# Changing a minibinder against peroxynitrite isomerase, step by step

The target is peroxynitrite isomerase from Actinomycetes.

Target sequence: MSTPGDDARDPDGLGTTIQGPANAAPDSPQRNRPRWEDLPVPDDTANLREGPDLNEACLGLLPLIGAWRGTGEVVYPTIEGPYRFGQQLVFSHDGRPFVGYEARAWLLDEDGKVIRPAARETGFWRPQPDGTLEVLIAHATGIIEIFYGKARTLTSWEIETDAVARTATAKEVTGSHRLYGLVEGGDLAYVDERAMMGQPLQPHLSARLHRIAG

Starting binder sequence: MDRREAYRRALERLRRNPDELRAVFRRDLQDFFDRFLELVDDEAEALSFDEVFRLQAEFIREFKR

A model of the two together, with the target as the first chain:
């Protein structure tokens, strides 16, 4: 998982002109968005109480399905001081044999106030018939990761990179390992380990998140 | 305990008070998971992960309707 502060570039500077709605029709914003209503695109859900039934191949990920929000901490040798971040994870499905995944982060100050948006990643968890988890993740920080892993218990999952690719401008990341688990109270916790910037694989991020959809 | 017997007992306990479990599910998904595991506590140790997940999915499918 990318270091939250690595997304320090401001790609959304003031170069974007906000279109004034002075003469816009009342439903103009809806016409500017893609629509799915007449297409064979299944409903997507991060809430097991709604939408299509979870695919049998995905049952080993069942309690992970949800939207999760909370906070975490960065501690790593090449990163100045520990600092905190907020994060939202979404594990969603449309009834097919894979789980959609996204994570959005923001930096927090010492008082827990939001400073700015931070790292993003998105991907898919692809459980296989033999119990292997295949996980594909692309990062806004210029990194692509392929993980393999498995469920460790009813409520924990472990994945480790098989391959890492990066753009010329990305940090030198060579490997990652993640342990996700449900802890007391049903919160989702994880530890992200990373090998990067000449450092061996070791703890990088940890977080605890509560379920906000389900 | 034999796994077939554990599965049968788990279903029996889960279905003893079906209206109560359904009401929990309709209120909050995490409460459903907690109550589910509470009900099958002893039997869950004899069941495989796949069997527990299948039971959970079965009740989720039923209660969504």
């Amino acid at each position: 998982m990318s270091t939250p502060g690595d997304d320090a570039r401001d790609p959304d500077g003031l170069g974007t002109t906000i279109q004034g709605p002075a003469n816009a029709a009342p439903d103009s914003p809806q016409r500017n968005r893609p629509r799915w209503e007449d297409l064979p695109v299944p409903d997507d859900t991060a809430n097991l109480r709604e939408g299509p039934d979870l695919n049998e191949a995905c049952l080993g990920l069942l309690p992970l399905i949800g939207a999760w929000r909370g906070t975490g901490e960065v501690v790593y040798p090449t990163i100045e001081g520990p600092y905190r971040f907020g994060q939202q994870l979404v594990f969603s499905h449309d009834g097919r044999p894979f789980v959609g995944y996204e994570a959005r982060a923001w930096l927090l100050d010492e008082d827990g106030k939001v400073i700015r948006p931070a790292a993003r990643e998105t991907g898919f968890w692809r459980p296989q018939p033999d119990g292997t988890l295949e996980v594909l993740i692309a990062h806004a920080t210029g990194i692509i990761e392929i993980f393999y892993g498995k469920a460790r218990t009813l409520t924990s999952w472990e994945i480790e990179t098989d391959a890492v690719a990066r753009t010329a401008t990305a940090k030198e990341v060579t490997g990652s390992h993640r342990l996700y688990g449900l802890v007391e109270g049903g919160d989702l916790a994880y530890v992200d380990e990373r090998a990067m910037m000449g450092q061996p694989l070791q703890p990088h991020l940890s977080a605890r998140l509560h379920r906000i959809a389900g | 305990m034999d796994r077939r017997e554990a599965y049968r007992r788990a279903l029996e306990r889960l279905r003893r008070n079906p209206d109560e479990l359904r009401a929990v599910f309709r209120r909050d998904l995490q409460d459903f998971f907690d109550r589910f595991l509470e009900l099958v506590d002893d039997e869950a140790e004899a069941l495989s992960f796949d069997e527990v997940f299948r039971l959970q999915a079965e009740f989720i499918r039923e209660f969504k309707r």

All structures and binding outcomes here are computed predictions, with no experiment behind them.

## Step 1: F25T + Q30N

The starting binder is the first parent, the design that changes are made in and judged against. Its F25, in helix 2, rests against target R49, and its Q30, in helix 3, touches target G186.

In predicted binding, F25T + Q30N falls far short of the parent. The variant has no reliable placement on the target. Threonine may be too small to replace a ring lying against arginine, though either change could be responsible.

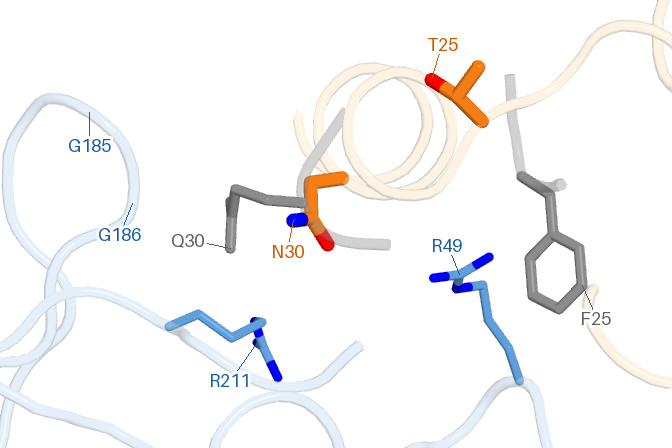
F25T + Q30N near target R49, G186 and R211, with old side chains in gray, new ones in orange and target residues in blue. Each close-up shows one of several predicted models, with close polar atoms joined by dashes; some don't hold up in repeat predictions, and the text doesn't count them.

## Step 2: L29P

Binder L29, in helix 3, nestles against target loop residues L48 and R49 and the terminal G214.

On this prediction, L29P would make binding much weaker. No convincing bound arrangement emerges. Proline restricts the backbone and lacks leucine's reach, so it probably sacrifices packing and may distort the helix.

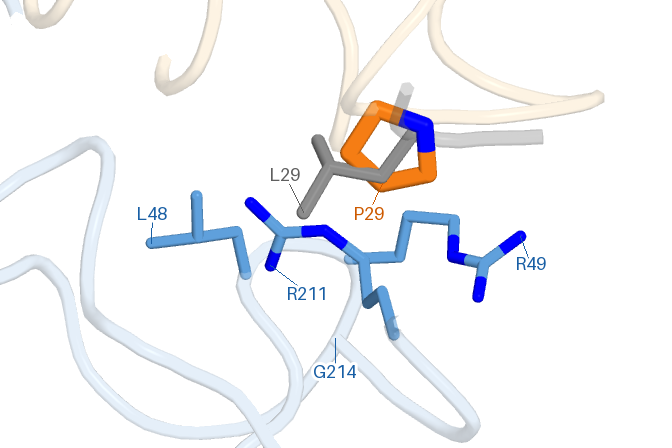
L29P beside target L48, R49, R211 and G214.

## Step 3: F33L

Farther along helix 3, binder F33 covers a hydrophobic patch formed by target L48, L62 and P63.

If F33L is made, binding is expected to be far poorer. The binder's position becomes uncertain. Leucine is also hydrophobic, which suggests that this patch needs the size or flat face of the ring.

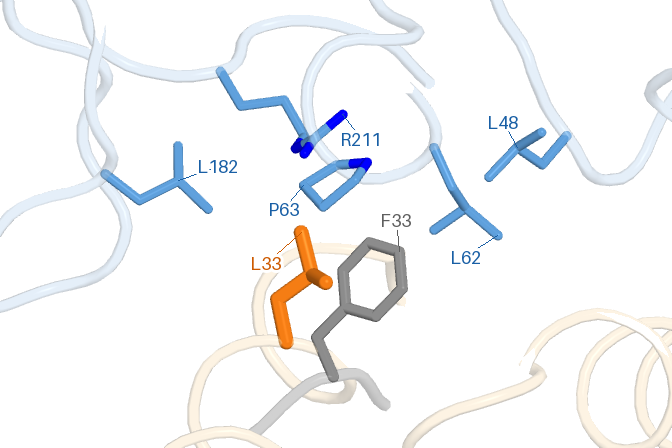
F33L with target L48, L62 and P63.

## Step 4: K64Y

Near the end of helix 4, binder K64 lies along target R49 and E50, hydrogen-bonds to the backbone of G51 and P52, and forms a salt bridge with D53.

Introduce K64Y and what you get is a steep decline in predicted binding. The modelled complex is too uncertain to read contacts from. Lysine's charged tip suits a loop offering backbone oxygens and a carboxylate, and a bulky, neutral tyrosine presumably cannot satisfy them together.

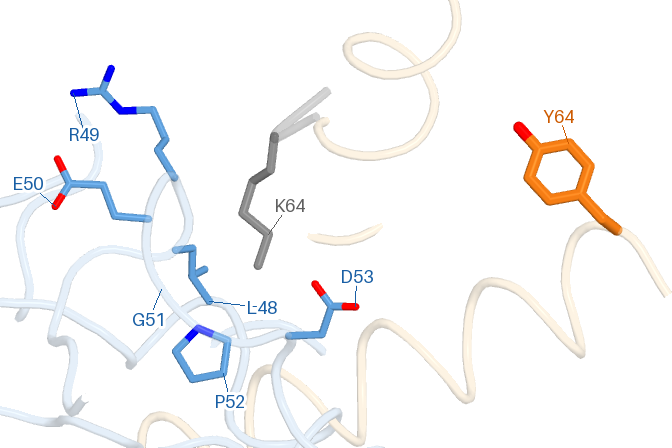
K64Y at the target loop running from L48 to D53.

## Step 5: F25D

This change replaces only binder F25, the ring against target R49.

Predicted binding after F25D: sharply reduced. The binder finds no dependable seat. Aspartate could in principle pair with arginine, but it is short and costly to strip of water. Together with the threonine variant, this suggests that R49 is better met by a broad packing surface.

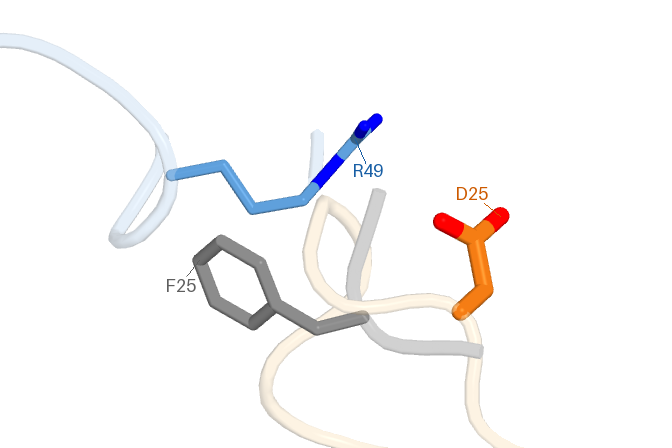
F25D next to target R49.

## Step 6: L29I

Binder L29, which touches target L48, R49 and G214, becomes its isomer isoleucine.

Introduced into the parent, L29I produces a gain in predicted binding, and this variant becomes the parent. I29 keeps the old contacts, reaches target R211 and forms a backbone-to-backbone hydrogen bond with G214. Binder F53 and Q56 also pick up contact with target L62. Branching closer to the backbone may let the binder settle more snugly while keeping the site hydrophobic.

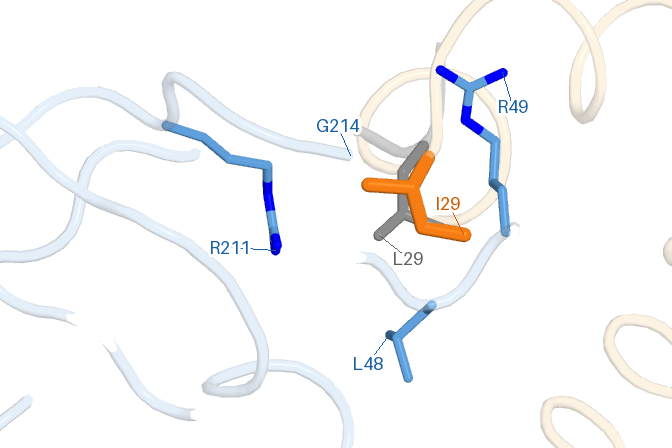
L29I among target L48, R49, R211 and G214.

## Step 7: Q56R + K64L

In helix 4, binder Q56 now touches target L62, while binder K64 holds the target loop from R49 to D53.

Set against the parent, Q56R + K64L is predicted to underperform by a wide margin. No trustworthy complex results. Leucine cannot supply lysine's side-chain hydrogen bonds or salt bridge, a likely cause given K64Y, although a new charge beside target L62 could also hurt.

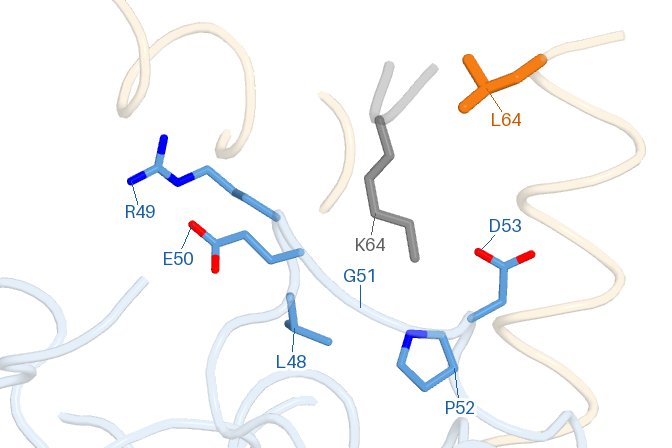
K64L alongside target residues L48 to D53.

## Step 8: F49D + F53R

Two rings in helix 4 become charged residues. Binder F49 leans on target R152, T153 and L154, and binder F53 on target L59, G60, L62, P63 and L154.

On this prediction, F49D + F53R would make binding stronger, so both changes join L29I in the parent. D49 touches only target L154. R53 keeps the ring's partners except G60 and adds a hydrogen bond to the L154 backbone, while binder A57 now meets target L59. Arginine's long stem plausibly preserves the packing as its tip finds a polar partner, but neither change is tested alone.

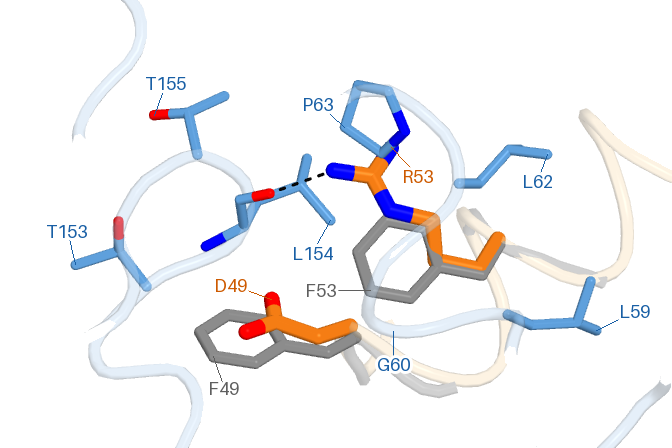
F49D + F53R with target L59, L62, P63, T153 and L154.

## Step 9: Q30S + V52I

In this parent, binder Q30 touches target G186 and hydrogen-bonds to R211. Binder V52, in helix 4, sits against target L154.

If Q30S + V52I is made, binding is expected to be comparable, and the parent stays. S30 still bonds to target R211, and I52 still touches L154. Each replacement seems to do the main job of the original.

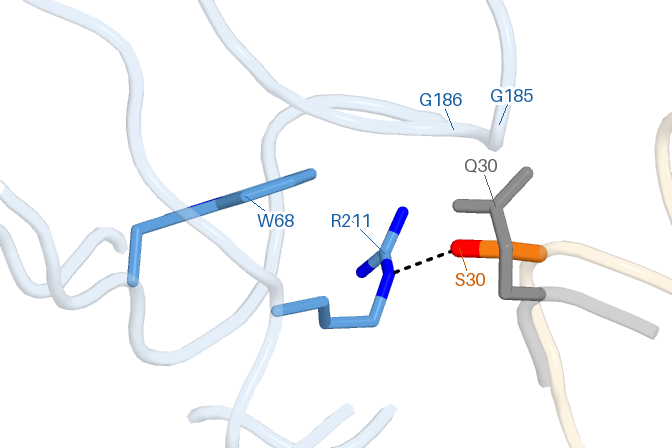
Q30S near target W68, G186 and R211.

## Step 10: R26E + Q30S

Binder R26, in helix 2, hydrogen-bonds through its backbone to target R49. Its charge is reversed, and binder Q30, beside target G186 and R211, again becomes serine.

Introduce R26E + Q30S and you get no real shift in predicted binding, so neither is kept. E26 only grazes target R49, but the backbone of binder F25 now bonds to it. S30 hydrogen-bonds to target R211 and the G186 backbone. Elsewhere, binder R53 gains a bond to the target's L59 backbone, and binder K64 loses touch with target E50. These gains and losses may cancel.

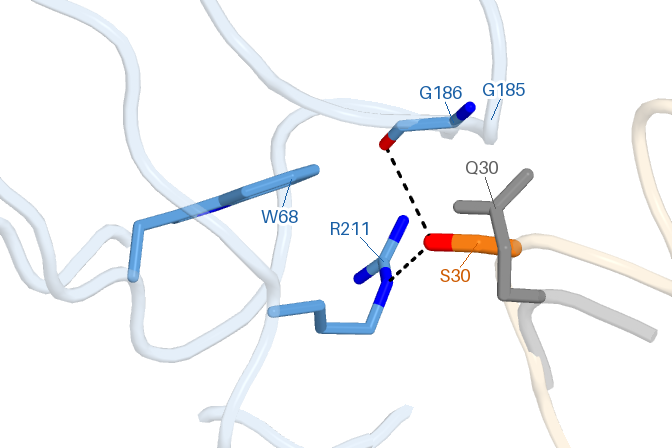
Q30S with target G185, G186 and R211.

## Step 11: R16E + D19P

Binder R16, in helix 1, and D19, in helix 2, make no lasting contact with the target.

Computed binding after R16E + D19P: greatly reduced. The binder can no longer be placed with confidence, and direct contacts do not explain why. The charge reversal or the proline might disturb the binder's own fold.

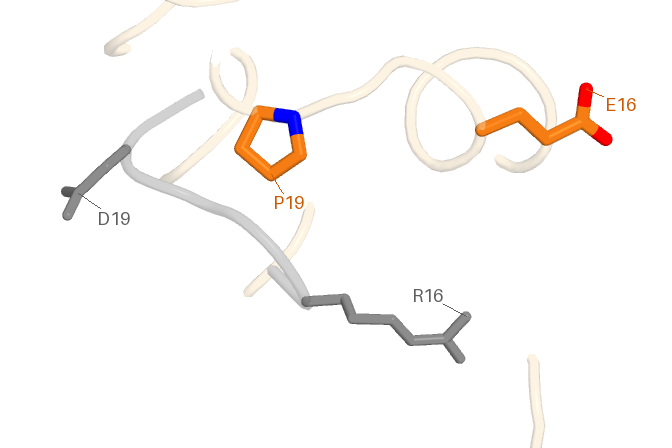
R16E + D19P on the binder, with no target residue near enough to show.

## Step 12: A23R

Binder A23 is a small residue in helix 2 with no consistent partner on the target.

Introduced into the parent, A23R produces a large loss in predicted binding. The binding mode is unresolved, and the contacts offer no explanation. One possibility is that arginine crowds the binder's helices.

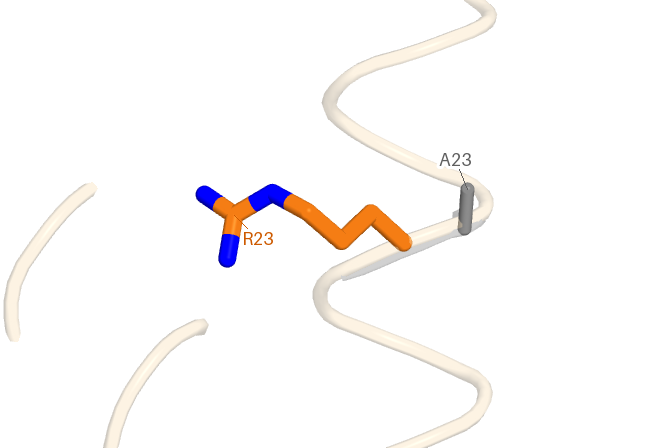
A23R on the binder, with no target residue within drawing range.

## Step 13: I29P

Binder I29 fits against target L48, R49, R211 and G214, with its backbone bonded to that of G214.

I29P heavily underperforms the parent in the prediction. P29 still touches target R49 and G214, but loses L48, R211 and the hydrogen bond. As with L29P, the likely trouble is proline's short reach and constrained backbone, which also has no amide hydrogen to donate.

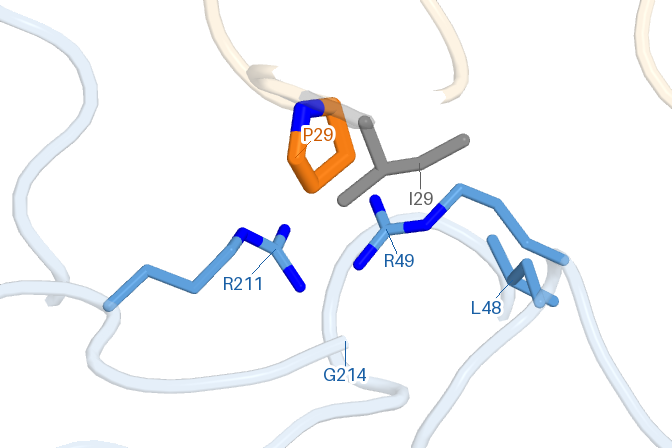
I29P beside target L48, R49, R211 and G214.

## Step 14: F33L

Binder F33 still covers target L48, L62 and P63, now in a parent carrying L29I + F49D + F53R.

On this prediction, F33L would again make binding much weaker. The complex is poorly defined. Seeing this in two backgrounds strengthens the inference that leucine cannot fill the ring's space.

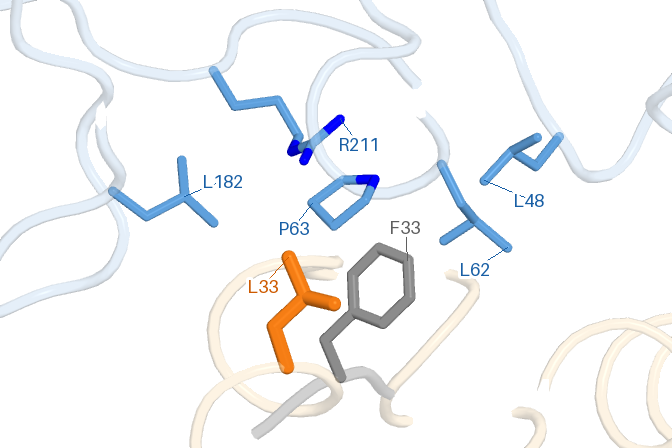
F33L facing target L48, L62 and P63.

## Step 15: R26M + R53K

Binder R26 offers its backbone to target R49. Binder R53 stretches across target L59, L62 and P63 and bonds to the L154 backbone.

If R26M + R53K is made, binding is expected to be far poorer. No clear docking arrangement remains. Since position 26 accepts glutamate in step 10, suspicion falls on lysine, which keeps the charge but lacks arginine's flat, hydrogen-bonding head. The paired changes leave that unproven.

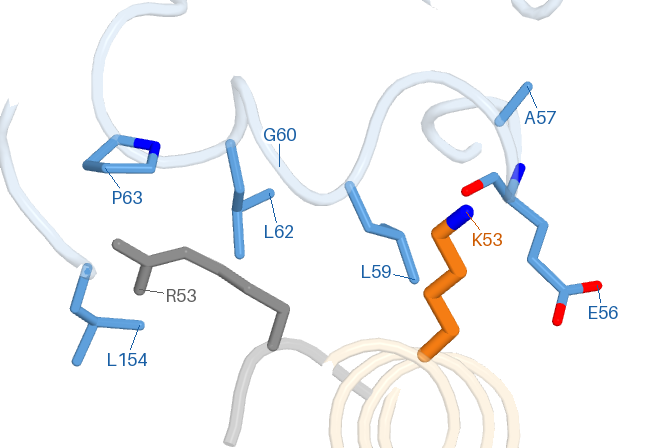
R53K near target L59, L62, P63 and L154.

## Step 16: I29R

Binder I29, surrounded by target L48, R49, R211 and G214, becomes a longer, positively charged residue.

Introduce I29R and what you get is a large drop in modelled binding. R29 reaches the backbone of target P63 and I65 with new hydrogen bonds, but brings its charge close to R211 and gives up the R49 contact and G214 bond. Binder F33, R53 and K64 lose touch with target L48, L62 and E50, respectively. Repulsion and disturbed packing probably outweigh the new bonds.

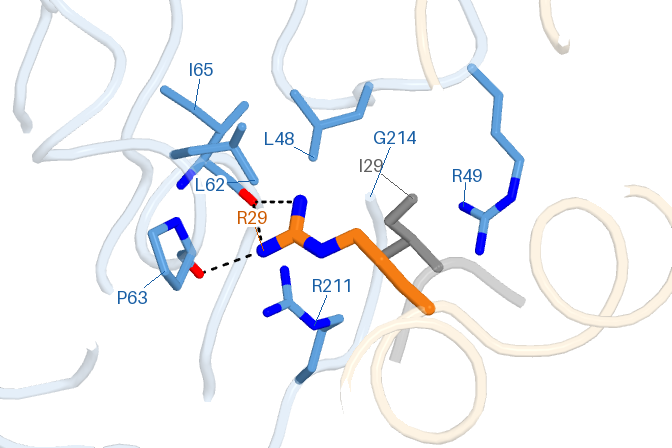
I29R among target L48, P63, I65, R211 and G214.

## Step 17: R27Y + A57L

Binder R27, in helix 2, just brushes target R49, and binder A57, in helix 4, rests on target L59.

Predicted binding after R27Y + A57L: much reduced. Y27 remains at the fringe of R49 and L57 still meets L59, so the contacts leave the drop unexplained. Leucine may be too bulky for the gap, or tyrosine may affect the binder itself.

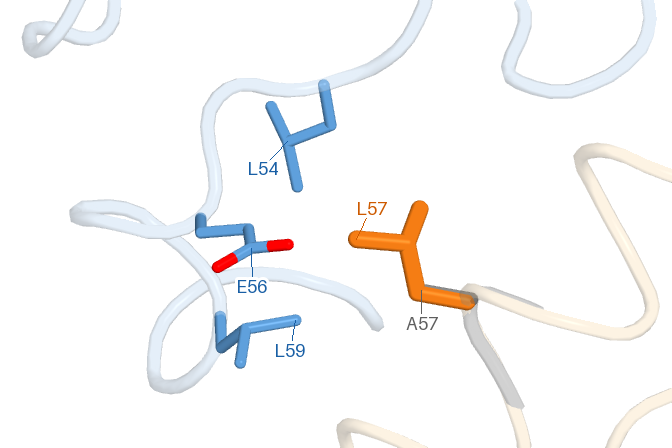
A57L beside target L54, E56 and L59.

## What this target wants from a binder

The best design carries L29I + F49D + F53R. It has a confidently modelled interface and is predicted to bind far better than the starting binder.

Final binder sequence: MDRREAYRRALERLRRNPDELRAVFRRDIQDFFDRFLELVDDEAEALSDDEVRRLQAEFIREFKR

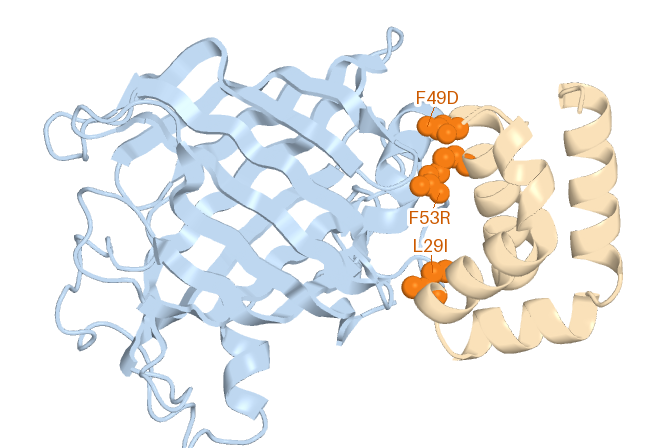
The whole final complex, with the target in pale blue, the binder in pale orange and the side chains from L29I + F49D + F53R as orange spheres.

The predictions favor a closely fitted hydrophobic center. Binder position 29 does best with isoleucine, which packs among target L48, R49 and R211 while its backbone bonds to G214. Position 33 prefers phenylalanine over target L48, L62 and P63, and position 25 prefers the same ring against target R49.

Around that center, they favor long, positive side chains that both pack and bond to the target's backbone: lysine at binder position 64 for the R49 to D53 loop, and arginine at 53, introduced together with D49, for the surface from L59 to L154. Binder positions 26, 30 and 52 look more forgiving, accepting glutamate, serine and isoleucine, respectively, in variants that preserve contact with target R49, R211 and L154.

The predictions argue against proline or arginine at binder position 29, giving up the rings at 25 and 33, and neutral replacements for K64. They also counsel care away from the interface, where A23R and R16E + D19P are costly even though the original residues make no steady contact with the target.